User: The target is a DUF6894 domain-containing protein from Devosia, possibly just one domain: MRRFYFDIALNNEIKEDTEGVDLLDDGAARREAVLTIASIAAEAIPQDGPLNIAISVLDEREVQVFRARVTFDFDDSKKTRQAARLQRHKVE

The starting binder is a nanobody: EVQLVESGGGVVQPGGSLRLSCVASRIEDYYPHRAWYRQTPGNQRDWLATIPSSGYINYADSVKGRFTVSRDNAKNTVYLQMNSLRPEDTALYYCRDRILEYWGQGTLVTVSS

Predicted starting complex, target first:
């Protein structure tokens, strides 16, 4: 069991975790972080505009052991399939 | 506005048991960092337990062996089973989402003869 801290950045707002949670190991902390960021994204995605979420997992020494980021943006402009193909190729 | 609702509080004799519920109405199927706290008048809220998604529930030493946390994700509900209750367990009990910083309104537990 080791204590891990989960700092969250949602767009421009940062929330530091000062309490932490005891988890088995770094693998457990990584799984926890992935589930957490996925859940935040699912809650937030219905909003208009871009979404940028980051989670940093720190150990007791304040060393980052894992970081994940989710970005979401959408385009609701109407396009033919042909126009959409060109867009994907260009963005690559 | 409040998105967490605690229930199940009441009056119970010393040595008795209660089960509290915390229902989330607007947070979908995620609860990796749900936590229970309690507060007596004039004091800070005391941490009791944290339930991570990976199965090891963290308990404060003051309640280990007497309190048990569980969850039912299909109902968006986290439970606090309180056994062997003592008069010093009398408090307002709160549920918290540590990630989104939501608190419930609390449910009162009174342990007295």
């Amino acid at each position: 069991m080791r204590r891990f801290y989960f700092d969250i950045a949602l767009n421009n707002e940062i929330k530091e975790d000062t309490e932490g949670v005891d988890l088995l190991d770094d693998g457990a902390a990584r799984r926890e972080a992935v589930l957490t960021i996925a859940s935040i994204a699912a809650e937030a995605i219905p909003q208009d505009g871009p979404l940028n979420i980051a989670i940093s997992v720190l150990d007791e020494r304040e060393v980052q052991v894992f970081r994940a980021r989710v970005t979401f943006d959408f385009d609701d402009s109407k396009k033919t399939r042909q126009a959409a193909r060109l867009q994907r190729h260009k963005v690559e | 506005e409040v998105q967490l609702v605690e229930s199940g509080g009441g009056v119970v004799q010393p040595g008795g048991s209660l089960r509290l519920s915390c229902v989330a109405s607007r947070i979908e199927d995620y609860y990796p960092h749900r936590a229970w706290y309690r507060q007596t008048p004039g004091n800070q809220r005391d941490w009791l337990a944290t339930i991570p998604s990976s199965g090891y529930i963290n308990y404060a030493d003051s309640v280990k062996g007497r309190f048990t946390v569980s969850r039912d994700n299909a109902k968006n509900t986290v439970y606090l089973q309180m056994n062997s209750l003592r008069p010093e367990d009398t408090a307002l009990y709160y549920c918290r989402d540590r990630i989104l910083e939501y608190w419930g309104q609390g449910t009162l537990v009174t342990v007295s003869s």

Where does it sit?

Reply: The structures and binding effects are all computed, not measured, and may be mistaken. Numbering runs sequentially along each chain, without an antibody scheme.

The binder's CDR1 lies along the target helix bearing E32, T36 and S39. CDR2 meets target E32 and the strand from V21 to L23, while CDR3 reaches the target's acidic loop at D17 and E19.

User: Suppose the binder has S to I at position 53 and E to D at position 101. S53 hydrogen-bonds to target E32, and E101 rests against target K15. Would it be a poorer binder?

Reply: No, a better one in the prediction, and both mutations carry forward. I53 keeps the backbone hydrogen bond to target E32 and trades the side-chain bond for packing against target L35 and T36. D101 still touches target K15. Covering more helix probably helps, though neither mutation is isolated.

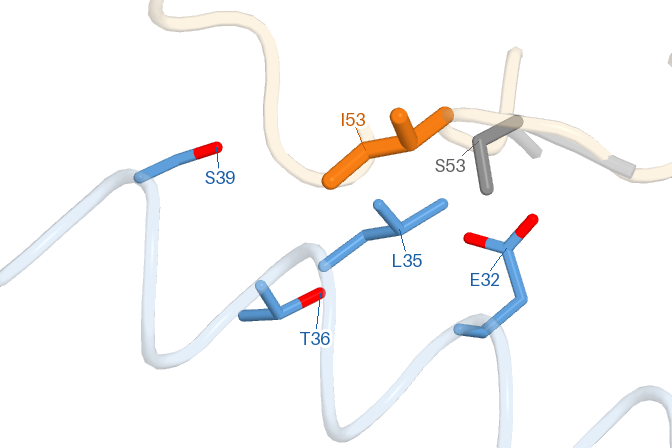
S to I at position 53, with the old side chain gray, the new one orange, and target E32, L35, T36 and S39 blue. Throughout, dashed lines are the polar contacts of just the one model drawn; the description keeps to bonds found in a majority of the models.

User: Binder N58 hydrogen-bonds to the backbone of target D22, and R98 forms salt bridges with target D17 and E19. Do N to D at position 58 and R to T at position 98 hurt binding?

Reply: Yes, they badly hurt predicted binding, and no reliable pose emerges. Losing a positive charge and adding a negative one probably suits this acidic surface poorly.

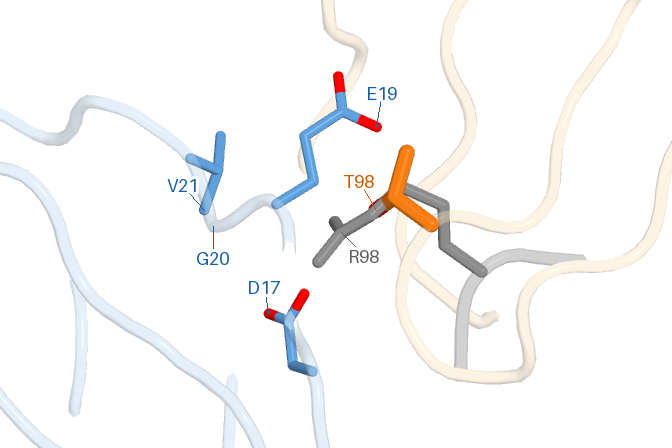
R to T at position 98, with target D17 and E19.

User: Binder P52 touches target L23, N58 target D22, and I99 target I8 and T36. Is a mutant with P to L at position 52, N to D at position 58 and I to N at position 99 worse than the best design so far?

Reply: Yes, it is predicted to bind worse. L52 adds contact with target V21 and E32, and D58 pairs with target R3 but sits near the like-charged D22. N99 only grazes the target. Lost nonpolar packing there may contribute, but the effects are entangled.

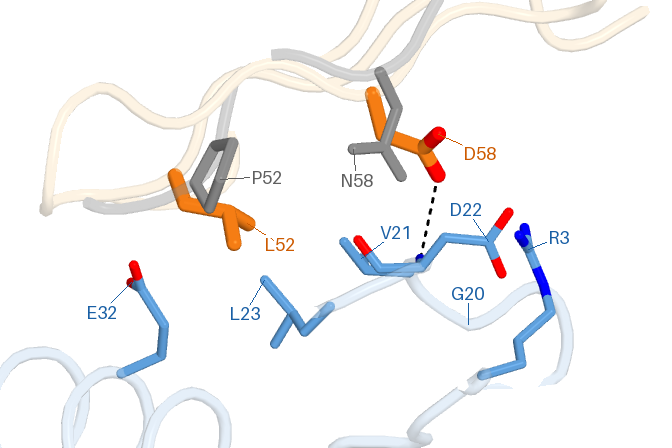
N to D at position 58 and P to L at position 52, with target R3, V21, D22, L23 and E32.

User: Tell me if N to D at position 58 alone, at that contact with target D22, compromises binding.

Reply: Yes, predicted binding is severely compromised, with no dependable pose. In this background, repulsion from target D22 may outweigh anything the acid gains.

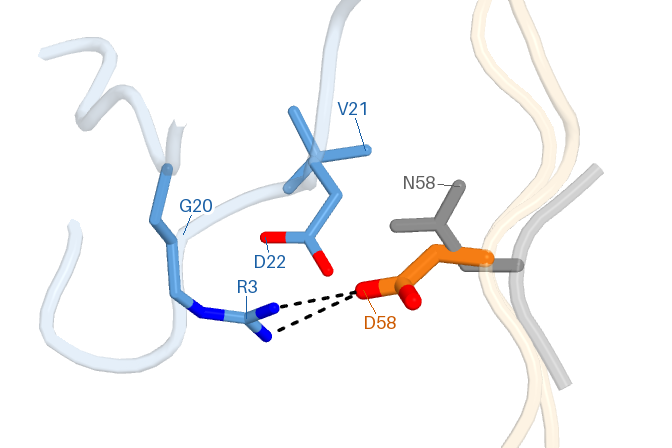
N to D at position 58, with target R3, V21 and D22.

User: Would P to L at position 52 alone, where proline touches target L23, be preferred over the best design so far?

Reply: Yes, it is expected to bind better, and it is kept. L52 lies against target V21, L23 and E32, and binder Y56 also reaches target L23. The larger nonpolar side chain probably fills space between strand and helix.

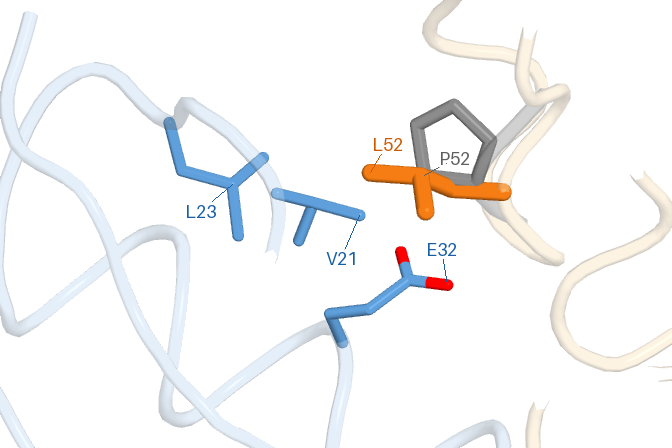
P to L at position 52, with target V21, L23 and E32.

User: Binder P32 only brushes target T36. With P to R at position 32, would the binder be poorer?

Reply: No, about as good as before in the prediction, so proline stays. R32 hydrogen-bonds to target S39, touches I40 and forms a salt bridge with E43. The cost of ordering and desolvating arginine may cancel those gains.

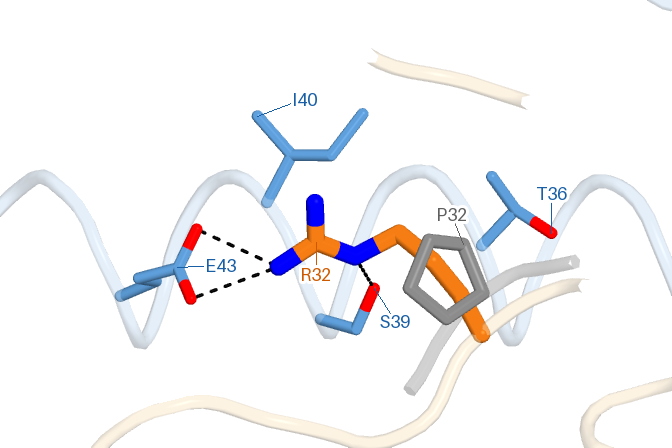
P to R at position 32, with target T36, S39, I40 and E43.

User: Binder H33 sits against target F6 and hydrogen-bonds to E32, while binder L100 grazes target L10 and K15. Do H to P at position 33 and L to Y at position 100 hurt?

Reply: Yes, they hurt modelled binding. Y100 hydrogen-bonds to target E43, but P33 makes no lasting contact. Losing histidine's ring and hydrogen bond is a plausible cause, though not an isolated one.

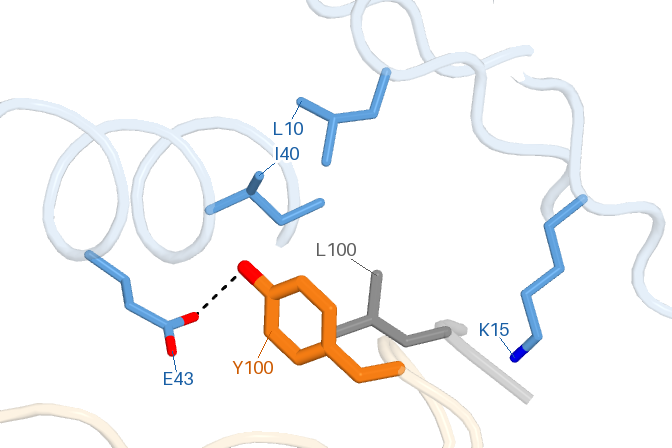
L to Y at position 100, with target L10, K15, I40 and E43.

User: Binder P32 and L100 skim the target, and N58 holds target D22. Is binding worse after P to R at position 32, N to D at position 58 and L to Y at position 100?

Reply: Yes, it is predicted to be worse. R32 and Y100 both engage target E43, and D58 pairs with target R3 beside D22. Binder H33 loses target F6, and binder S54 loses its backbone bond to target E32, which may outweigh the additions.

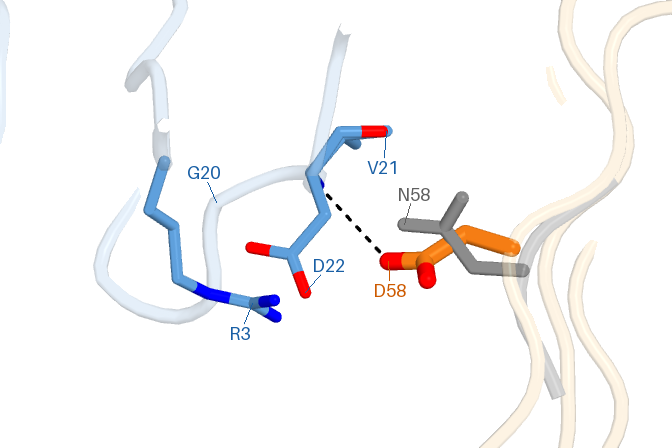
N to D at position 58, with target R3, V21 and D22.

User: Binder I27 has no stable contact, D29 brushes target S39, and S54 bonds to target E32 through backbone and side chain. Tell me if I to L at position 27, D to E at position 29 and S to G at position 54 compromise binding.

Reply: No, predicted binding is intact but no better, so none is kept. L27 reaches target E43, E29 remains peripheral, and G54 retains the backbone bond. The serine hydroxyl seems dispensable in this combination.

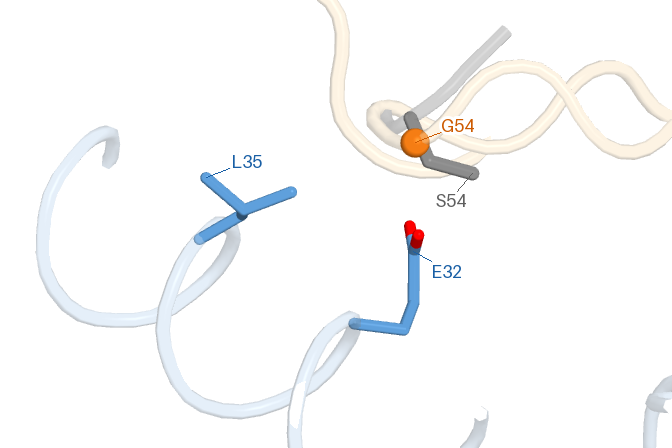
S to G at position 54, with target E32 and L35.

User: Would R to T at position 98 alone, replacing the partner of target D17 and E19, be preferred?

Reply: No, the best design so far is predicted to bind better. T98 has no steady partner, and binder Y37 loses its packing against target E19. Short, neutral threonine apparently cannot replace the salt bridges.

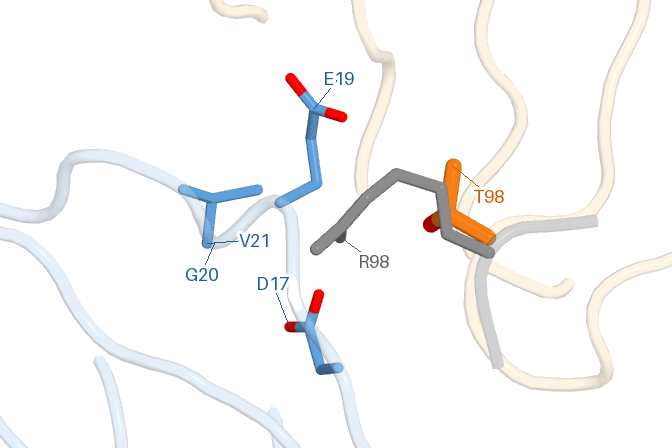
R to T at position 98, with target D17 and E19.

User: Binder R96 also forms a salt bridge with target E19. Suppose R to Y at position 96 is present. Is the binder poorer?

Reply: Yes, far poorer in the prediction. Y96 merely brushes target K15, and binder Y37 again loses packing against target E19. That acid seems to need both arginines.

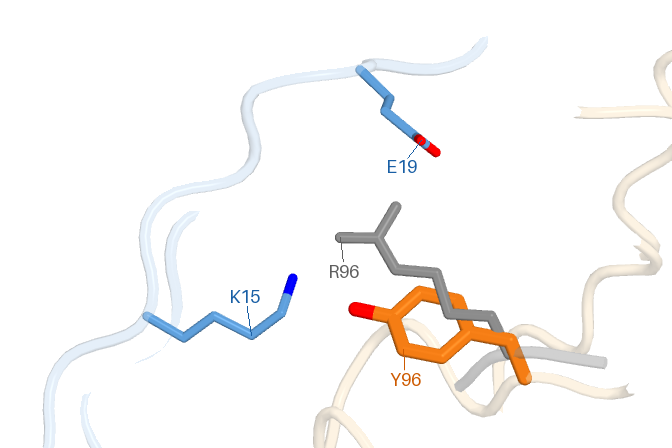
R to Y at position 96, with target K15 and E19.

User: Binder E28 grazes target E43, and R98 bridges target D17 and E19. Do E to P at position 28 and R to T at position 98 hurt?

Reply: Yes, computed binding suffers greatly. P28 still grazes target E43, and T98 holds nothing. The drop exceeds that from threonine alone, perhaps because proline constrains CDR1; the contacts don't explain the difference.

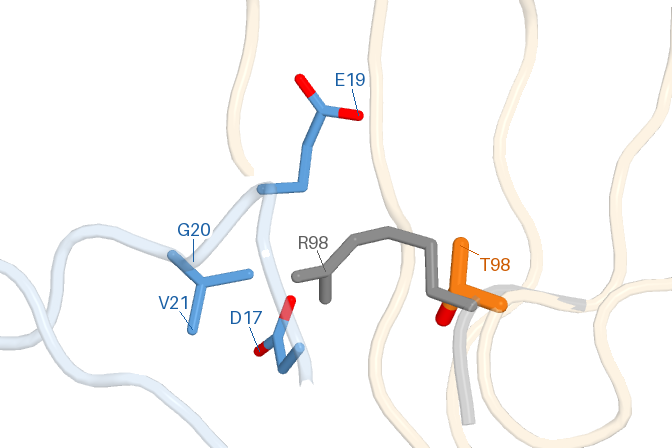
R to T at position 98, with target D17 and E19.

User: With binder E28 near target E43 and S54 bonded to target E32, is binding worse after E to D at position 28 and S to E at position 54?

Reply: No, it is predicted to be about the same, and neither is kept. D28 stays marginal. E54 keeps the backbone bond, touches target L35 and pairs with target R31, but repulsion from target E32 may offset the gain.

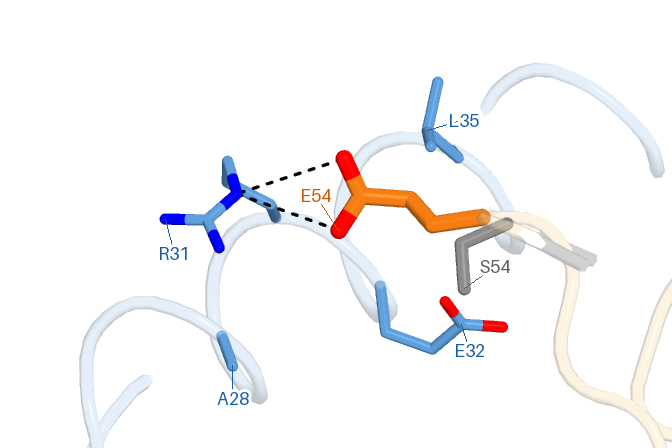
S to E at position 54, with target R31, E32 and L35.

User: Binder L100 lightly touches target L10 and K15. Tell me if L to E at position 100 compromises binding.

Reply: Yes, modelled binding is compromised. E100 only grazes target K15, while packing is lost between binder H33 and target F6, and between binder Y37 and target E19. The charge may unsettle the interface indirectly.

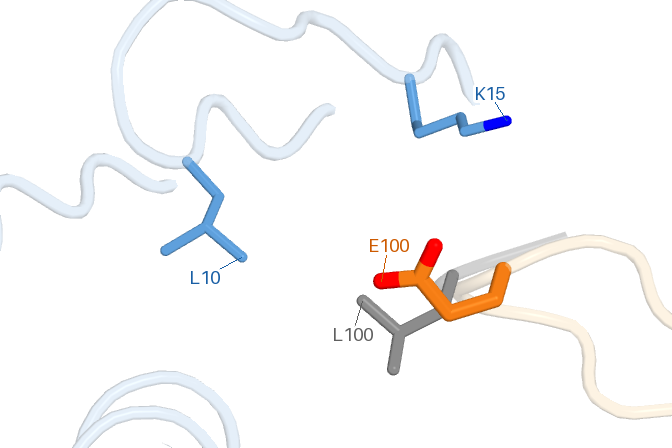
L to E at position 100, with target L10 and K15.

User: Binder Y30 brushes target S39, and N58 bonds to the backbone of target D22. Would Y to I at position 30 with N to I at position 58 be preferred?

Reply: No, the best design so far is expected to bind far better. The mutant has no trustworthy pose. Isoleucine cannot make asparagine's hydrogen bond, though either mutation could be responsible.

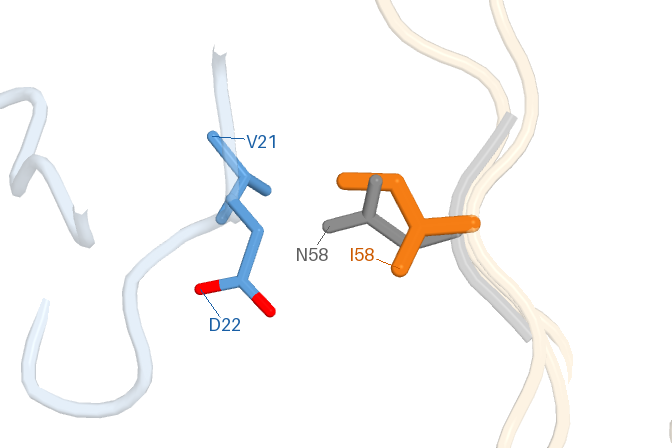
N to I at position 58, laid onto the earlier design's pose, with target V21 and D22.

User: Binder Y56 lies against target M1 and L23, N58 holds target D22, and L100 grazes target L10 and K15. Suppose Y to D at position 56, N to D at position 58 and L to Y at position 100 are present. Is the binder poorer?

Reply: No, it is predicted to be better, and all three carry forward. D56 touches target L23. D58 pairs with target R3, rests against V21 and keeps the bond to the D22 backbone despite the like charge. Y100 makes only light contact, while binder R98 and D101 gain bonds to target K15.

D58 and Y100 also appear together in a losing mutant, so context matters. A smaller residue at position 56 may help D58 settle, but no single mutation can be credited.

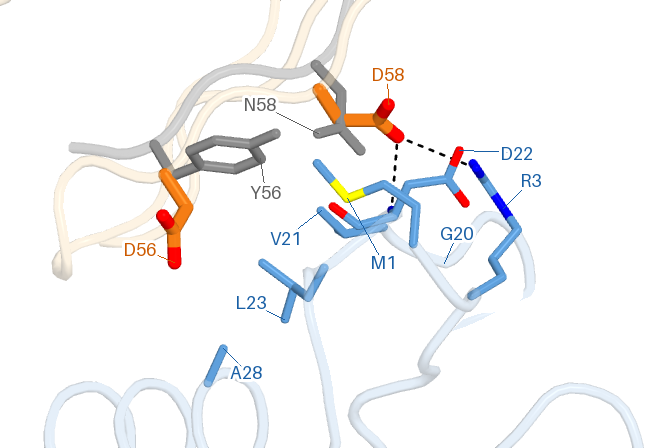
N to D at position 58 and Y to D at position 56, with target M1, R3, V21, D22 and L23.

User: Binder Y30 now rests against target E43, and T50 skims target V21. Do Y to V at position 30 and T to S at position 50 hurt?

Reply: Yes, predicted binding falls sharply. V30 hardly reaches target E43, S50 has no stable contact, and binder H33 loses target F6, E32 and T36. One or both of the larger residues may help position that histidine.

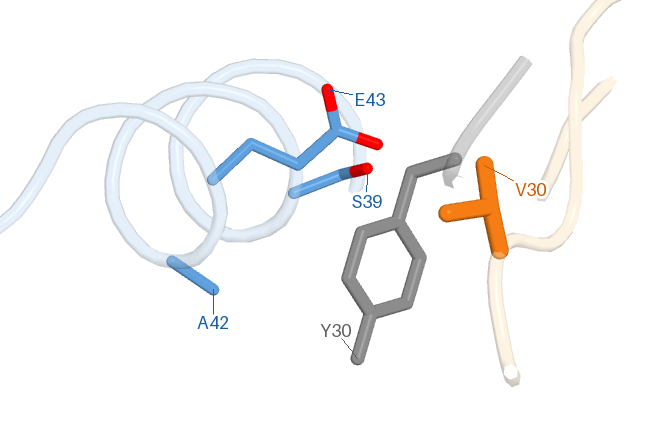
Y to V at position 30, with target S39, A42 and E43.

User: Binder D58 engages target R3, V21 and D22. Is the binder worse after D to F at position 58?

Reply: Yes, it is modelled to bind far worse. F58 touches target L23, but the salt bridge and hydrogen bond vanish, and binder H33, Y37 and L52 each lose packing. This spot probably needs a small polar group.

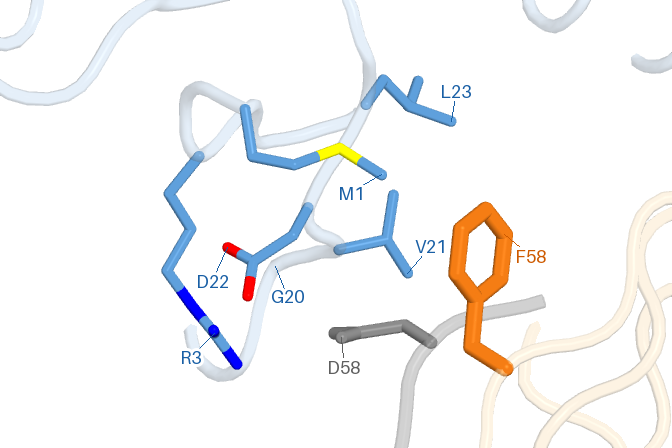
D to F at position 58, with target R3, V21, D22 and L23.

User: Binder R98 bridges target D17 and E19 and has a backbone bond to target K15. Tell me if R to L at position 98 compromises binding.

Reply: Yes, predicted binding is severely compromised, with no credible pose. As with threonine, losing the positive charge is the likely cause.

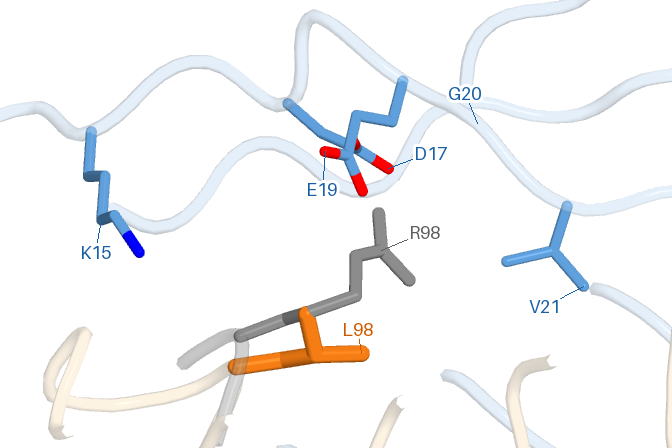
R to L at position 98, laid onto the earlier design's pose, with target K15, D17 and E19.

User: Which design is best overall?

Reply: This one, predicted to bind far better than the start: EVQLVESGGGVVQPGGSLRLSCVASRIEDYYPHRAWYRQTPGNQRDWLATILISGDIDYADSVKGRFTVSRDNAKNTVYLQMNSLRPEDTALYYCRDRIYDYWGQGTLVTVSS

It carries the new residues L52, I53, D56, D58, Y100 and D101, and its interface is modelled with confidence.

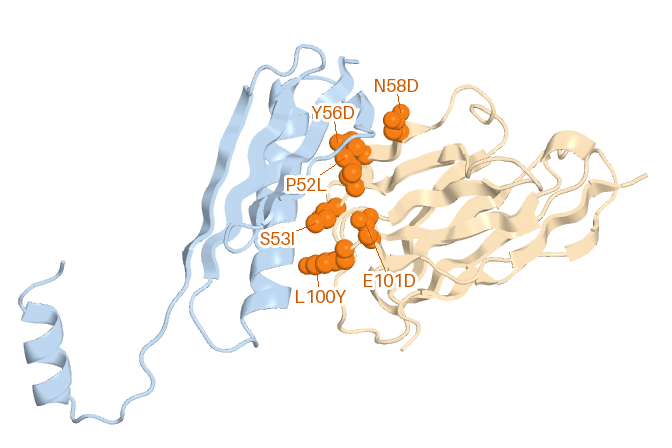
The final complex, with the target pale blue, the binder pale orange and side chains that differ from the start as orange spheres.

User: What does this target want from a binder?

Reply: The predictions favor arginines at binder positions 96 and 98 facing the target's D17 and E19 loop, supported by binder Y37. They favor nonpolar bulk at 52 and 53, covering target V21, L23, L35 and T36, and keeping binder H33 against target F6 and E32, probably with binder Y30 retained. Position 58 suits a small polar side chain that bonds to the target D22 backbone: asparagine, or aspartate in a suitable combination.

They disfavor removing either arginine, hydrophobic residues at 58, glutamate at 100 and, less certainly, proline at 28 or 33. Extra salt bridges from binder positions 32 and 54 bring no predicted gain in the mutants tried.